# A nanobody against a Veillonella DUF3343 protein

A phenylalanine stood out in the binding site on the DUF3343 domain-containing protein from Veillonella, at the point where the last helix gave way to a loop-like tail. Every structure and binding outcome described here was computed by a structure prediction model, and none was measured.

Target sequence: MDTLIMFTSYYFATKAETLFKEKGLVMKLIPTPPQLHHACGLCILLKRVDLGRALGYMRDNGISHSGVYSYGGSAKDCVKLSADELFGESLRG

Starting nanobody: QLQLQESGPGLVKPSETLSLTCTVSGNSLNGYLYTWGWIRQPPGKGLEWIGHIFVGGYVKYEPSLENRVTISVDTSKNQFSLKLSSVTAADTAVYYCARRNILTGGRHRGQGTLVTVSS

Here is the predicted structure of the unmutated complex.
């Protein structure tokens, strides 16, 4: 698991966890890495290939997020994912 | 810059398998927040969603077609495909491949290709 979804509230984090369990997504609800300095102390760790399904389920269920990060096993390895990483290589004019 | 091009036979015999390929340029198929899918328009009718595939291989199909449809990806060729088995005249339609943005719902589709099911 190499991807973090951040939330603005415990409500959204726990609602997302319940939804993902219902949908059969493999994930972990974990403490937010301290270096990320978010108000919400919970985030979801999952596989990068599941990110599209996860965010799609959240959109369909009115669950907001505050960012998506890579996770390398420590807080020092957390980097916010870019648009190119999220949507693939494309050039905008 | 994004281009989606359908290719495949325009005539398919009843009971056989309809097989189409979508060649994608201007965007790699490795983006996590797009789905890649197929829609069709039968003569004189509206658009019907067939299904789509996520990066990583997860698929979702229209329930009435689920038992006859397969969507797959060839990342090395930047292509994805449709197979629809056991076709009948009711499967005659213009078939479009499409990309959907998971966050916005925005869609881009190809020009379409007519597939006729006939003896």
């Amino acid at each position: 698991m190499d991807t973090l979804i951040m939330f603005t509230s415990y409500y959204f984090a726990t609602k997302a966890e319940t939804l993902f369990k219902e949908k059969g997504l493999v994930m972990k609800l974990i403490p937010t890495p301290p270096q990320l300095h978010h108000a919400c102390g919970l985030c979801i760790l999952l596989k990068r290939v599941d990110l599209g399904r996860a965010l799609g389920y959240m959109r369909d269920n009115g669950i907001s997020h505050s960012g998506v990060y890579s996770y390398g096993g420590s807080a020092k390895d957390c980097v916010k994912l870019s648009a190119d990483e999220l949507f693939g290589e494309s050039l905008r004019g | 810059q994004l281009q989606l091009q359908e290719s495949g036979p325009g005539l398919v015999k009843p009971s056989e398998t309809l097989s189409l390929t979508c060649t994608v340029s201007g965007n790699s198929l490795n983006g996590y927040l797009y789905t890649w899918g197929w829609i069709r328009q039968p003569p004189g009718k509206g658009l019907e969603w067939i299904g789509h595939i996520f990066v990583g291989g997860y698929v979702k199909y229209e329930p009435s077609l689920e038992n006859r449809v397969t969507i797959s990806v060839d990342t090395s060729k930047n292509q994805f495909s449709l197979k629809l088995s056991s076709v009948t005249a009711a499967d005659t339609a213009v078939y479009y491949c499409a990309r959907r943005n998971i966050l916005t719902g925005g869609r881009h589709r190809g020009q379409g290709t007519l597939v006729t099911v006939s003896s």

Residues were numbered sequentially along each chain, without an antibody scheme. That phenylalanine, Phe87, formed a hydrophobic patch with the target's Leu51, Leu55 and Leu86. Of the nanobody's binding loops, CDR1 covered this patch and followed the tail, CDR2 lay against target Gly52 and Arg53, and CDR3 reached along the same helix to Arg59. Each trial was built on, and compared with, the best design so far, called the parent.

## The hydrophobic patch and the CDR2 edge

Trial 1 changed the binder's tyrosine 58 to phenylalanine, at a CDR2 position that rested against target Arg53. By the model, the variant was about as likely to bind as the parent, which stayed in place. Phenylalanine kept the contact, suggesting that the hydroxyl added little.

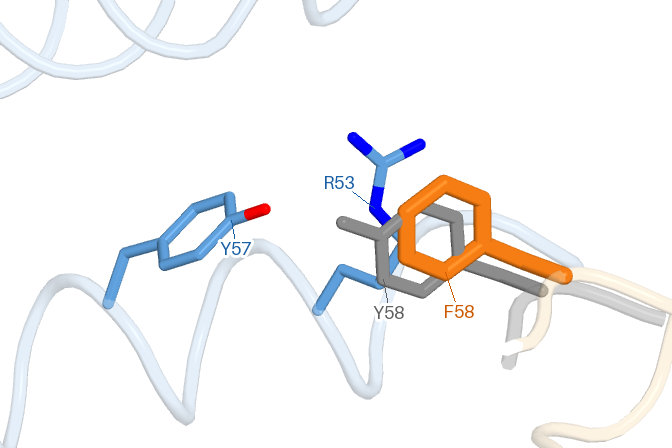
Tyrosine 58 to phenylalanine, with the old side chain in gray, the new one in orange and target Arg53 and Tyr57 in blue. In every panel, a dashed line is a polar contact in that particular model; the description keeps to bonds found in a majority of the models.

Trial 2 took leucine 33 to phenylalanine in CDR1. The leucine sat among target Leu51, Leu55, Leu86 and Phe87, and its backbone hydrogen bonded to that of Leu86. The model rated binding far less likely and could not place the variant reliably. The rigid ring, although hydrophobic, probably did not fit the space that leucine filled.

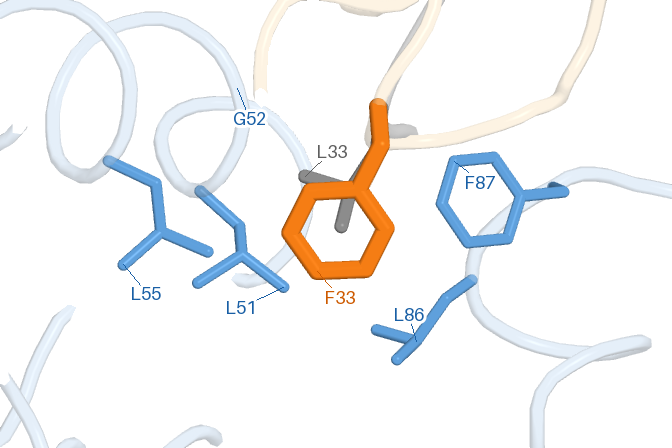
Leucine 33 to phenylalanine, overlaid on the parent's pose, among target Leu51, Leu55, Leu86 and Phe87.

In trial 3 the replacement was glycine 56 to isoleucine, where CDR2 only grazed target Val49. Binding became far less likely in the prediction, and no dependable complex emerged. The loop may have needed glycine's small size or its unusual freedom of backbone angles.

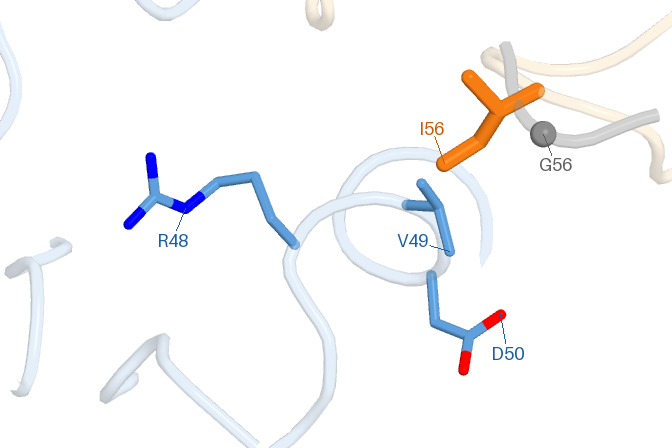
Binder glycine 56 to isoleucine, overlaid on the parent's pose, near target Arg48, Val49 and Asp50.

## CDR1 and CDR3 across the helices and tail

Trial 4 paired asparagine 30 to aspartate with isoleucine 102 to valine. Asn30 in CDR1 brushed target Gly88 and Glu89, while Ile102 in CDR3 lay on target Gly52 and Leu55. The variant was far less likely to bind, by the model, and its position was uncertain. Repulsion between aspartate and Glu89 was a plausible cause, but the replacements were not separated.

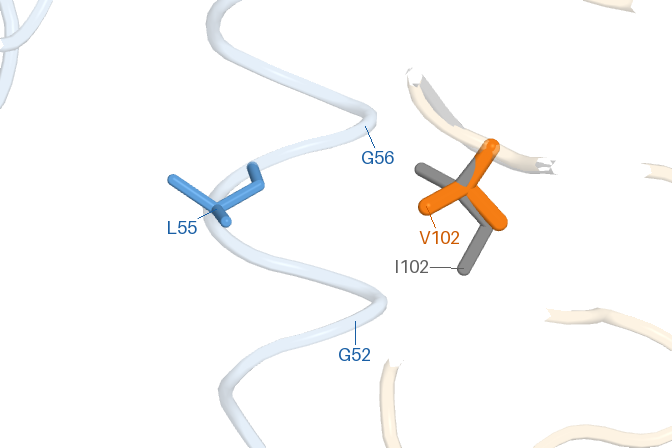
Isoleucine 102 to valine, overlaid on the parent's pose, beside target Gly52, Leu55 and Gly56.

Trial 5 combined serine 28 to arginine with isoleucine 102 to tryptophan. Ser28 in CDR1 held the backbone of target Glu89 through its own backbone and hydroxyl, and Ile102 covered target Gly52 and Leu55. The model judged this pair far less likely to bind and gave no trustworthy arrangement. Tryptophan may have been too bulky against the helix, though arginine could also have contributed.

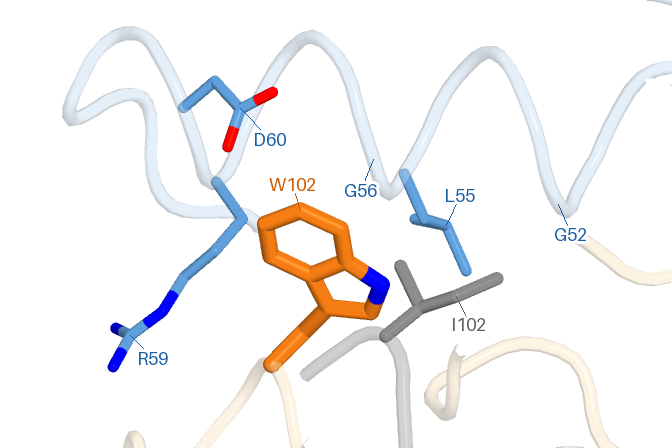
Isoleucine 102 to tryptophan, with target Gly52, Leu55, Gly56, Arg59 and Asp60.

Trial 6 changed tyrosine 32 to tryptophan and leucine 103 to aspartate. Tyr32 leaned on target Arg48 and Val49 and shared a backbone hydrogen bond with Leu86. Leu103 touched target Leu55 and Phe87, with its backbone bonded to Arg59. Predicted binding was far less likely, with no reliable geometry to inspect. A carboxylate beside the hydrophobic patch was probably costly, and the larger ring may have crowded CDR1.

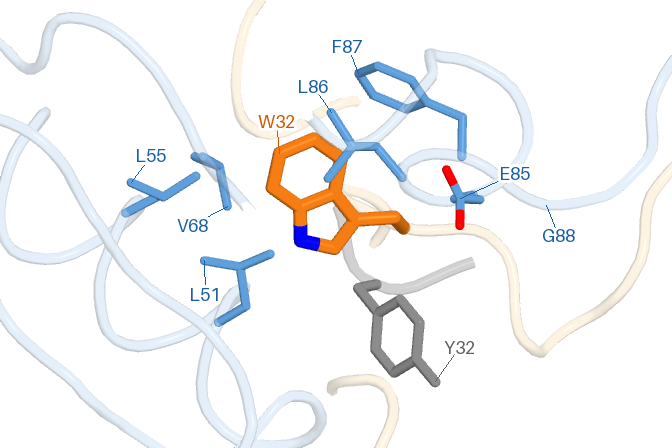
Tyrosine 32 to tryptophan, overlaid on the parent's pose, near target Leu51, Leu55, Glu85, Leu86 and Phe87.

Trial 7 brought serine 28 to histidine together with glycine 105 to arginine. The serine bonded to the backbone of target Glu89, and the CDR3 glycine just reached target Arg59. By the model, this design was more likely to bind, and it became the parent.

His28 kept the backbone pairing and rested against Glu89, while Arg105 formed a salt bridge with target Asp60 despite the nearby positive charge of Arg59. Binder Tyr32 gained a backbone bond to target Glu85, binder Arg100 no longer sat close to Arg59, and binder Asn101 and Leu103 lost their packing against Phe87. The salt bridge was an appealing explanation, but neither replacement was tested alone.

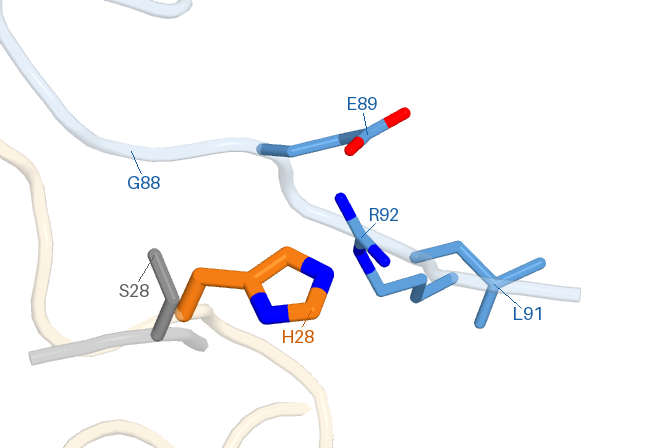
Serine 28 to histidine, beside target Gly88, Glu89, Leu91 and Arg92.

Trial 8 changed isoleucine 102 to valine and glycine 106 to arginine, both in CDR3. Ile102 now lay on target Gly52, and Gly106 had no lasting contact. The model found the variant more likely to bind, so both replacements were carried forward. Val102 only skimmed target Gly52, Gly56 and Arg59, and Arg106 found no steady partner, so the contacts did not explain the gain. Tolerance of valine here cast suspicion on the aspartate of trial 4, although the backgrounds differed.

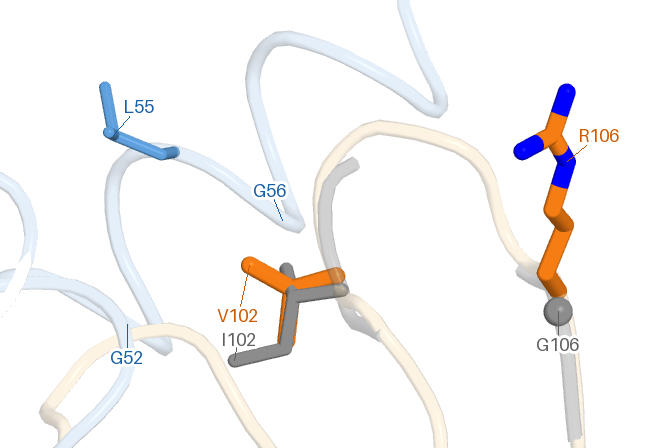
Isoleucine 102 to valine and glycine 106 to arginine, with target Gly52, Leu55 and Gly56.

Trial 9 took glycine 31 to serine and tyrosine 32 to isoleucine in CDR1. Gly31 passed lightly over target Glu85 through Gly88, while Tyr32 touched target Arg48 and Val49 and paired with the backbone of Glu85 and Leu86. Binding was computed to be far less likely, and the nanobody had no convincing placement. Losing either glycine's flexibility or the aromatic ring could have disturbed that pairing.

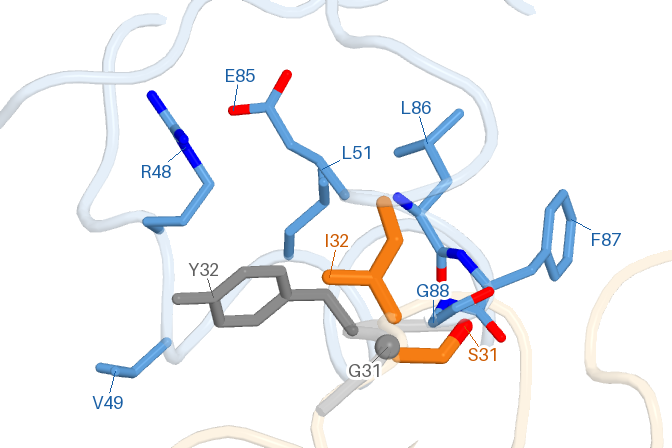
Glycine 31 to serine and tyrosine 32 to isoleucine, overlaid on the parent's pose, near target Arg48, Val49, Glu85 and Leu86.

Trial 10 joined asparagine 27 to glycine with glycine 31 to serine. The Asn27 side chain hydrogen bonded to the target backbone at Phe87 and Glu89, and Gly31 lay lightly against the end of the helix. The model considered the variant far less likely to bind and left its orientation unresolved. Ser31, shared with trial 9, was a suspect, as was the missing amide.

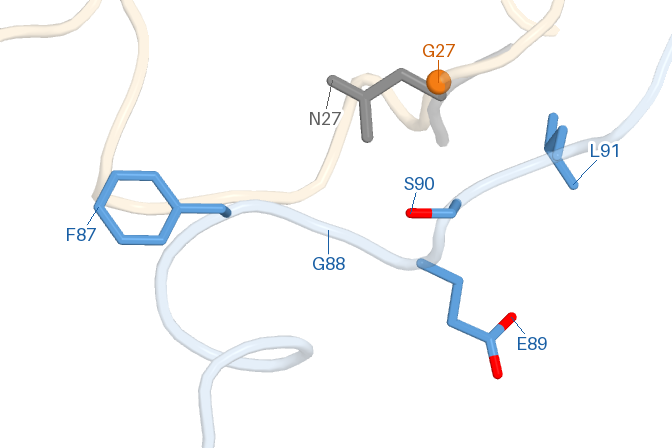
Asparagine 27 to glycine, overlaid on the parent's pose, along target Phe87 through Leu91.

## CDR3 charges and the target's tail

Trial 11 reversed a CDR3 charge, arginine 100 to glutamate, at a position with no persistent target contact in the parent. The result was more likely to bind, by the model, and became the new parent. Glu100 made no steady contact either, although binder Val102 settled onto target Gly52. Less positive charge in a loop facing target Arg59 may have helped indirectly.

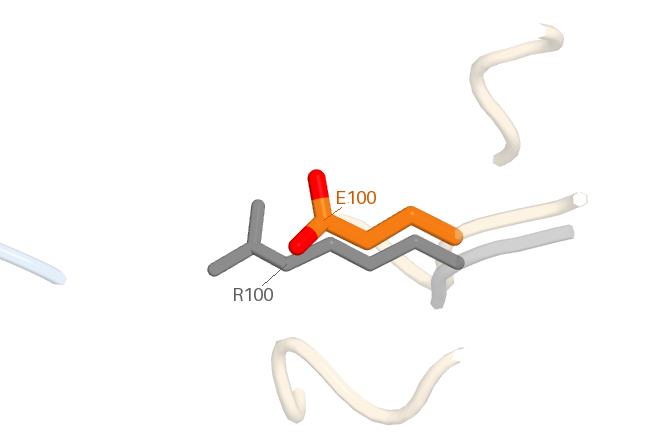
Arginine 100 to glutamate, with no target residue close enough to be drawn.

Trial 12 tested asparagine 27 to glycine alone, removing the amide that held the backbone of target Phe87 and Glu89. The model scored the variant as less likely to bind. Gly27 merely brushed target Leu91. Binder Asn101 regained Phe87, but binder Gly26, His28 and Tyr32 lost backbone bonds to target Leu91, Glu89 and Glu85, respectively. Asn27 thus appeared to organize its neighbors, and the milder loss suggested that Ser31 had added harm in trial 10.

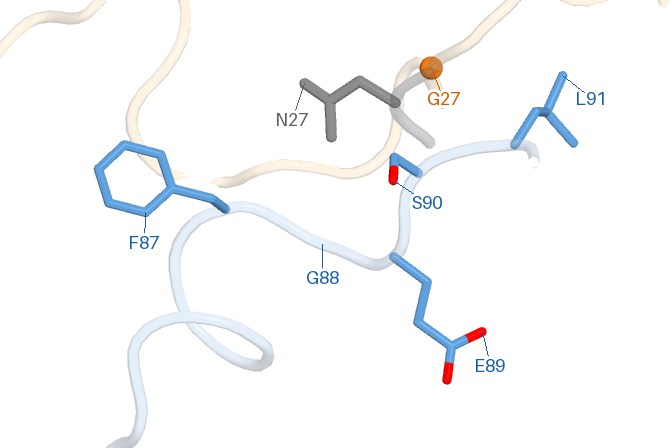
Asparagine 27 to glycine, beside target Phe87, Glu89 and Leu91.

Trial 13 combined glycine 26 to alanine with arginine 105 to leucine. Gly26 paired with the backbone of target Leu91, while Arg105 lay along target Arg59 and bridged to Asp60. By the model, binding was far less likely. Leu105 still touched Arg59 but could not form the salt bridge. Ala26 lost steady contact, and binder Asn27 and His28 lost their bonds to the tail. New links from binder Tyr34 and Arg99 to target Glu89 apparently did not compensate, and either replacement could have been responsible.

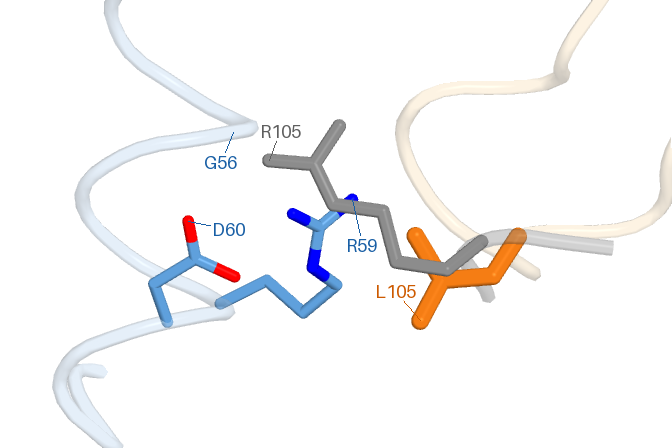
Arginine 105 to leucine, with target Gly56, Arg59 and Asp60.

Trial 14 changed histidine 28 to threonine and leucine 103 to methionine. His28 touched target Glu89 and Leu91 and paired with the Glu89 backbone; Leu103 touched target Leu55 and bonded through its backbone to Arg59. The predicted likelihood of binding was essentially unchanged, and the parent was kept. Those contacts survived, with Thr28 adding a hydrogen bond to the Glu89 backbone and Met103 reaching target His65. Both positions seemed to allow some variety.

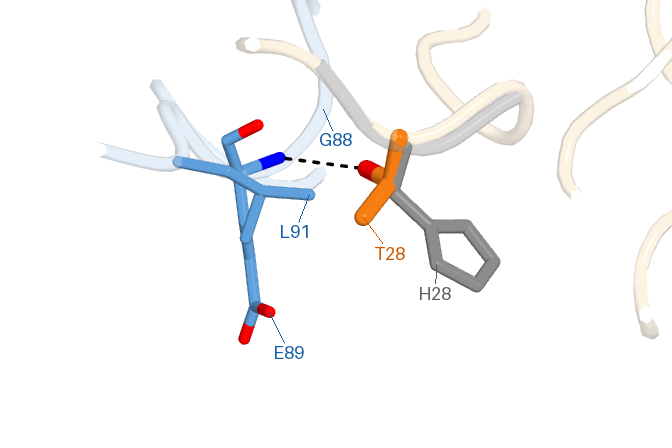
Histidine 28 to threonine, beside target Gly88, Glu89 and Leu91.

In trial 15 the replacements were histidine 28 to serine and asparagine 30 to serine. Both old residues bonded to the backbone of target Glu89, and His28 also rested on Glu89 and Leu91. The model left the variant about as likely to bind, and it was not carried forward. Ser28 kept the backbone pairing and the Leu91 contact and added a hydroxyl bond to the Glu89 backbone. That perhaps offset the bond lost by Ser30, which only grazed target Glu85, Gly88 and Glu89.

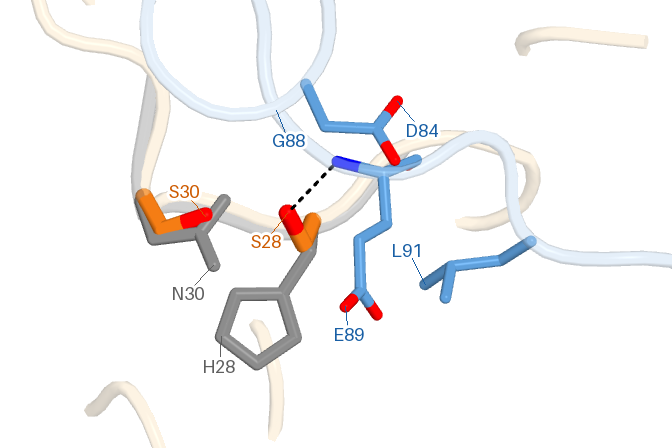
Histidine 28 to serine and asparagine 30 to serine, with target Asp84, Gly88, Glu89 and Leu91.

## The helical surface under CDR1 and CDR2

Trial 16 paired leucine 33 to valine with asparagine 101 to histidine. Leu33 filled the hydrophobic patch and bonded to the backbone of target Leu86, while Asn101 in CDR3 hardly reached Phe87. The design came out far less likely to bind in the model. The nanobody shifted, and Val33 retained only its packing against Leu86. His101 lay on Phe87 and bonded to the target backbone there and at Leu86. Binder Tyr32 gained a backbone bond to target Gly52, but binder Gly26 and Asn27 lost their bonds to the tail. Valine was probably too short for the patch, though histidine might also have driven the shift.

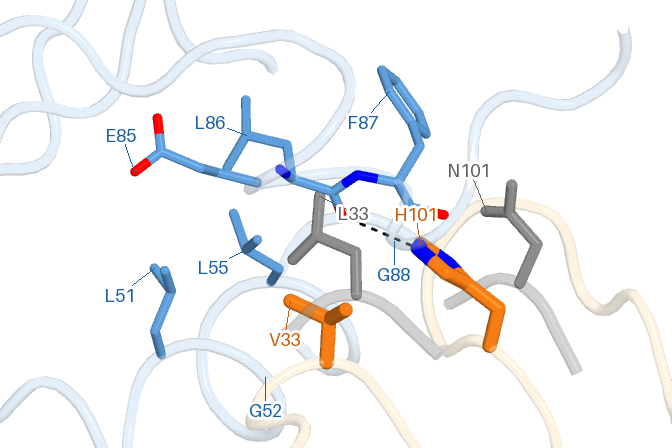
Leucine 33 to valine and asparagine 101 to histidine, among target Leu51, Leu55, Leu86 and Phe87.

Trial 17 changed the binder's glycine 56 to tyrosine, where CDR2 made glancing contact with target Val49. The model made binding far less likely. Tyr56 rested on Val49, while binder Tyr32 lost that contact and leaned on target Glu85. The new ring may have displaced Tyr32, and together with trial 3 this suggested that the position had little tolerance for bulk.

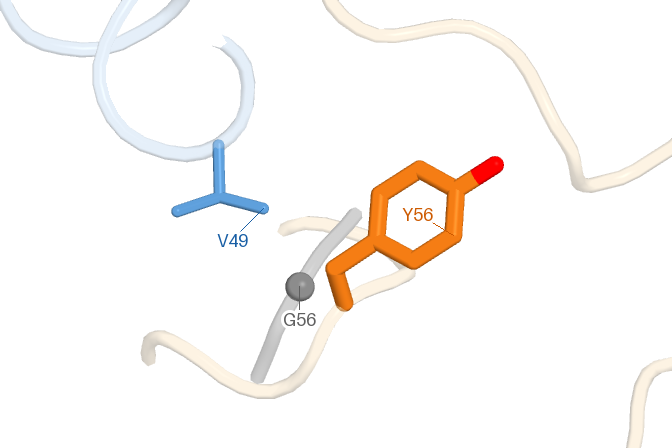
Binder glycine 56 to tyrosine, beside target Val49.

Trial 18 took phenylalanine 54 to histidine and valine 55 to methionine in CDR2. Phe54 covered target Gly52 and Arg53, and Val55 just touched target Val49. This variant was far less likely to bind, by the model. His54 kept only Arg53, and Met55 had no stable contact. Binder Val102 also lost its packing on Gly52, and binder Tyr32 its bond to Glu85. The smaller, more polar ring probably covered the helix poorly, although methionine's share was unknown.

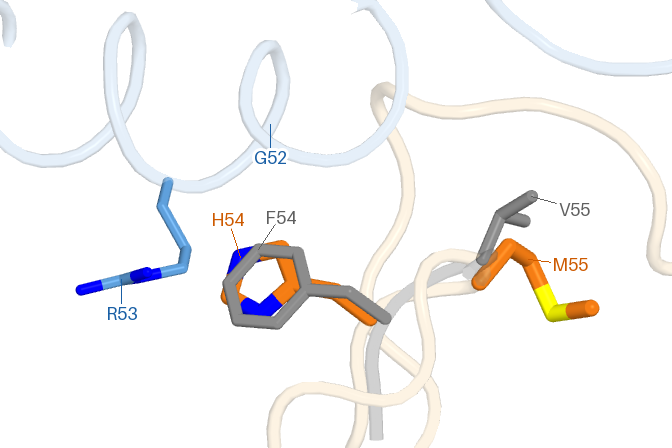
Phenylalanine 54 to histidine and valine 55 to methionine, with target Gly52 and Arg53.

## The whole interface

The best design was the parent established in trial 11, far more likely to bind than the start, by the model. It carried serine 28 to histidine, arginine 100 to glutamate, isoleucine 102 to valine, glycine 105 to arginine and glycine 106 to arginine, and its interface was predicted with confidence.

Final nanobody: QLQLQESGPGLVKPSETLSLTCTVSGNHLNGYLYTWGWIRQPPGKGLEWIGHIFVGGYVKYEPSLENRVTISVDTSKNQFSLKLSSVTAADTAVYYCARENVLTRRRHRGQGTLVTVSS

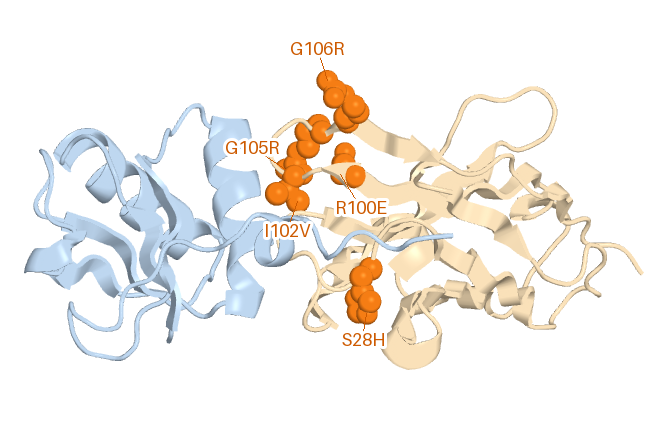
The final complex, with the target in pale blue, the binder in pale orange and side chains that differ from the start as orange spheres.

The predictions favored a binder with leucine at position 33, seated among target Leu51, Leu55, Leu86 and Phe87, and aromatic residues around it: Tyr32 on target Arg48 and Val49, Tyr34 on Phe87, and Phe54 over Gly52 and Arg53. They also favored a CDR1 hydrogen bonded along the target's backbone, supported by the Asn27 amide and probably by glycines 26 and 31. In CDR3 they preferred moderately sized hydrophobic residues at 102 and 103 and glutamate over arginine at 100. Arg105, facing target Asp60, and Arg106 each came with a predicted gain, though only in paired trials.

Binder position 28 accepted histidine, serine or threonine, and position 58 tyrosine or phenylalanine. The model disfavored bulk at binder position 56, a ring at 33 and removal of the side chain at 27. Paired trials added less certain warnings against shortening Leu33, replacing Tyr32 or Phe54, tryptophan at 102, and aspartate at 30 or 103.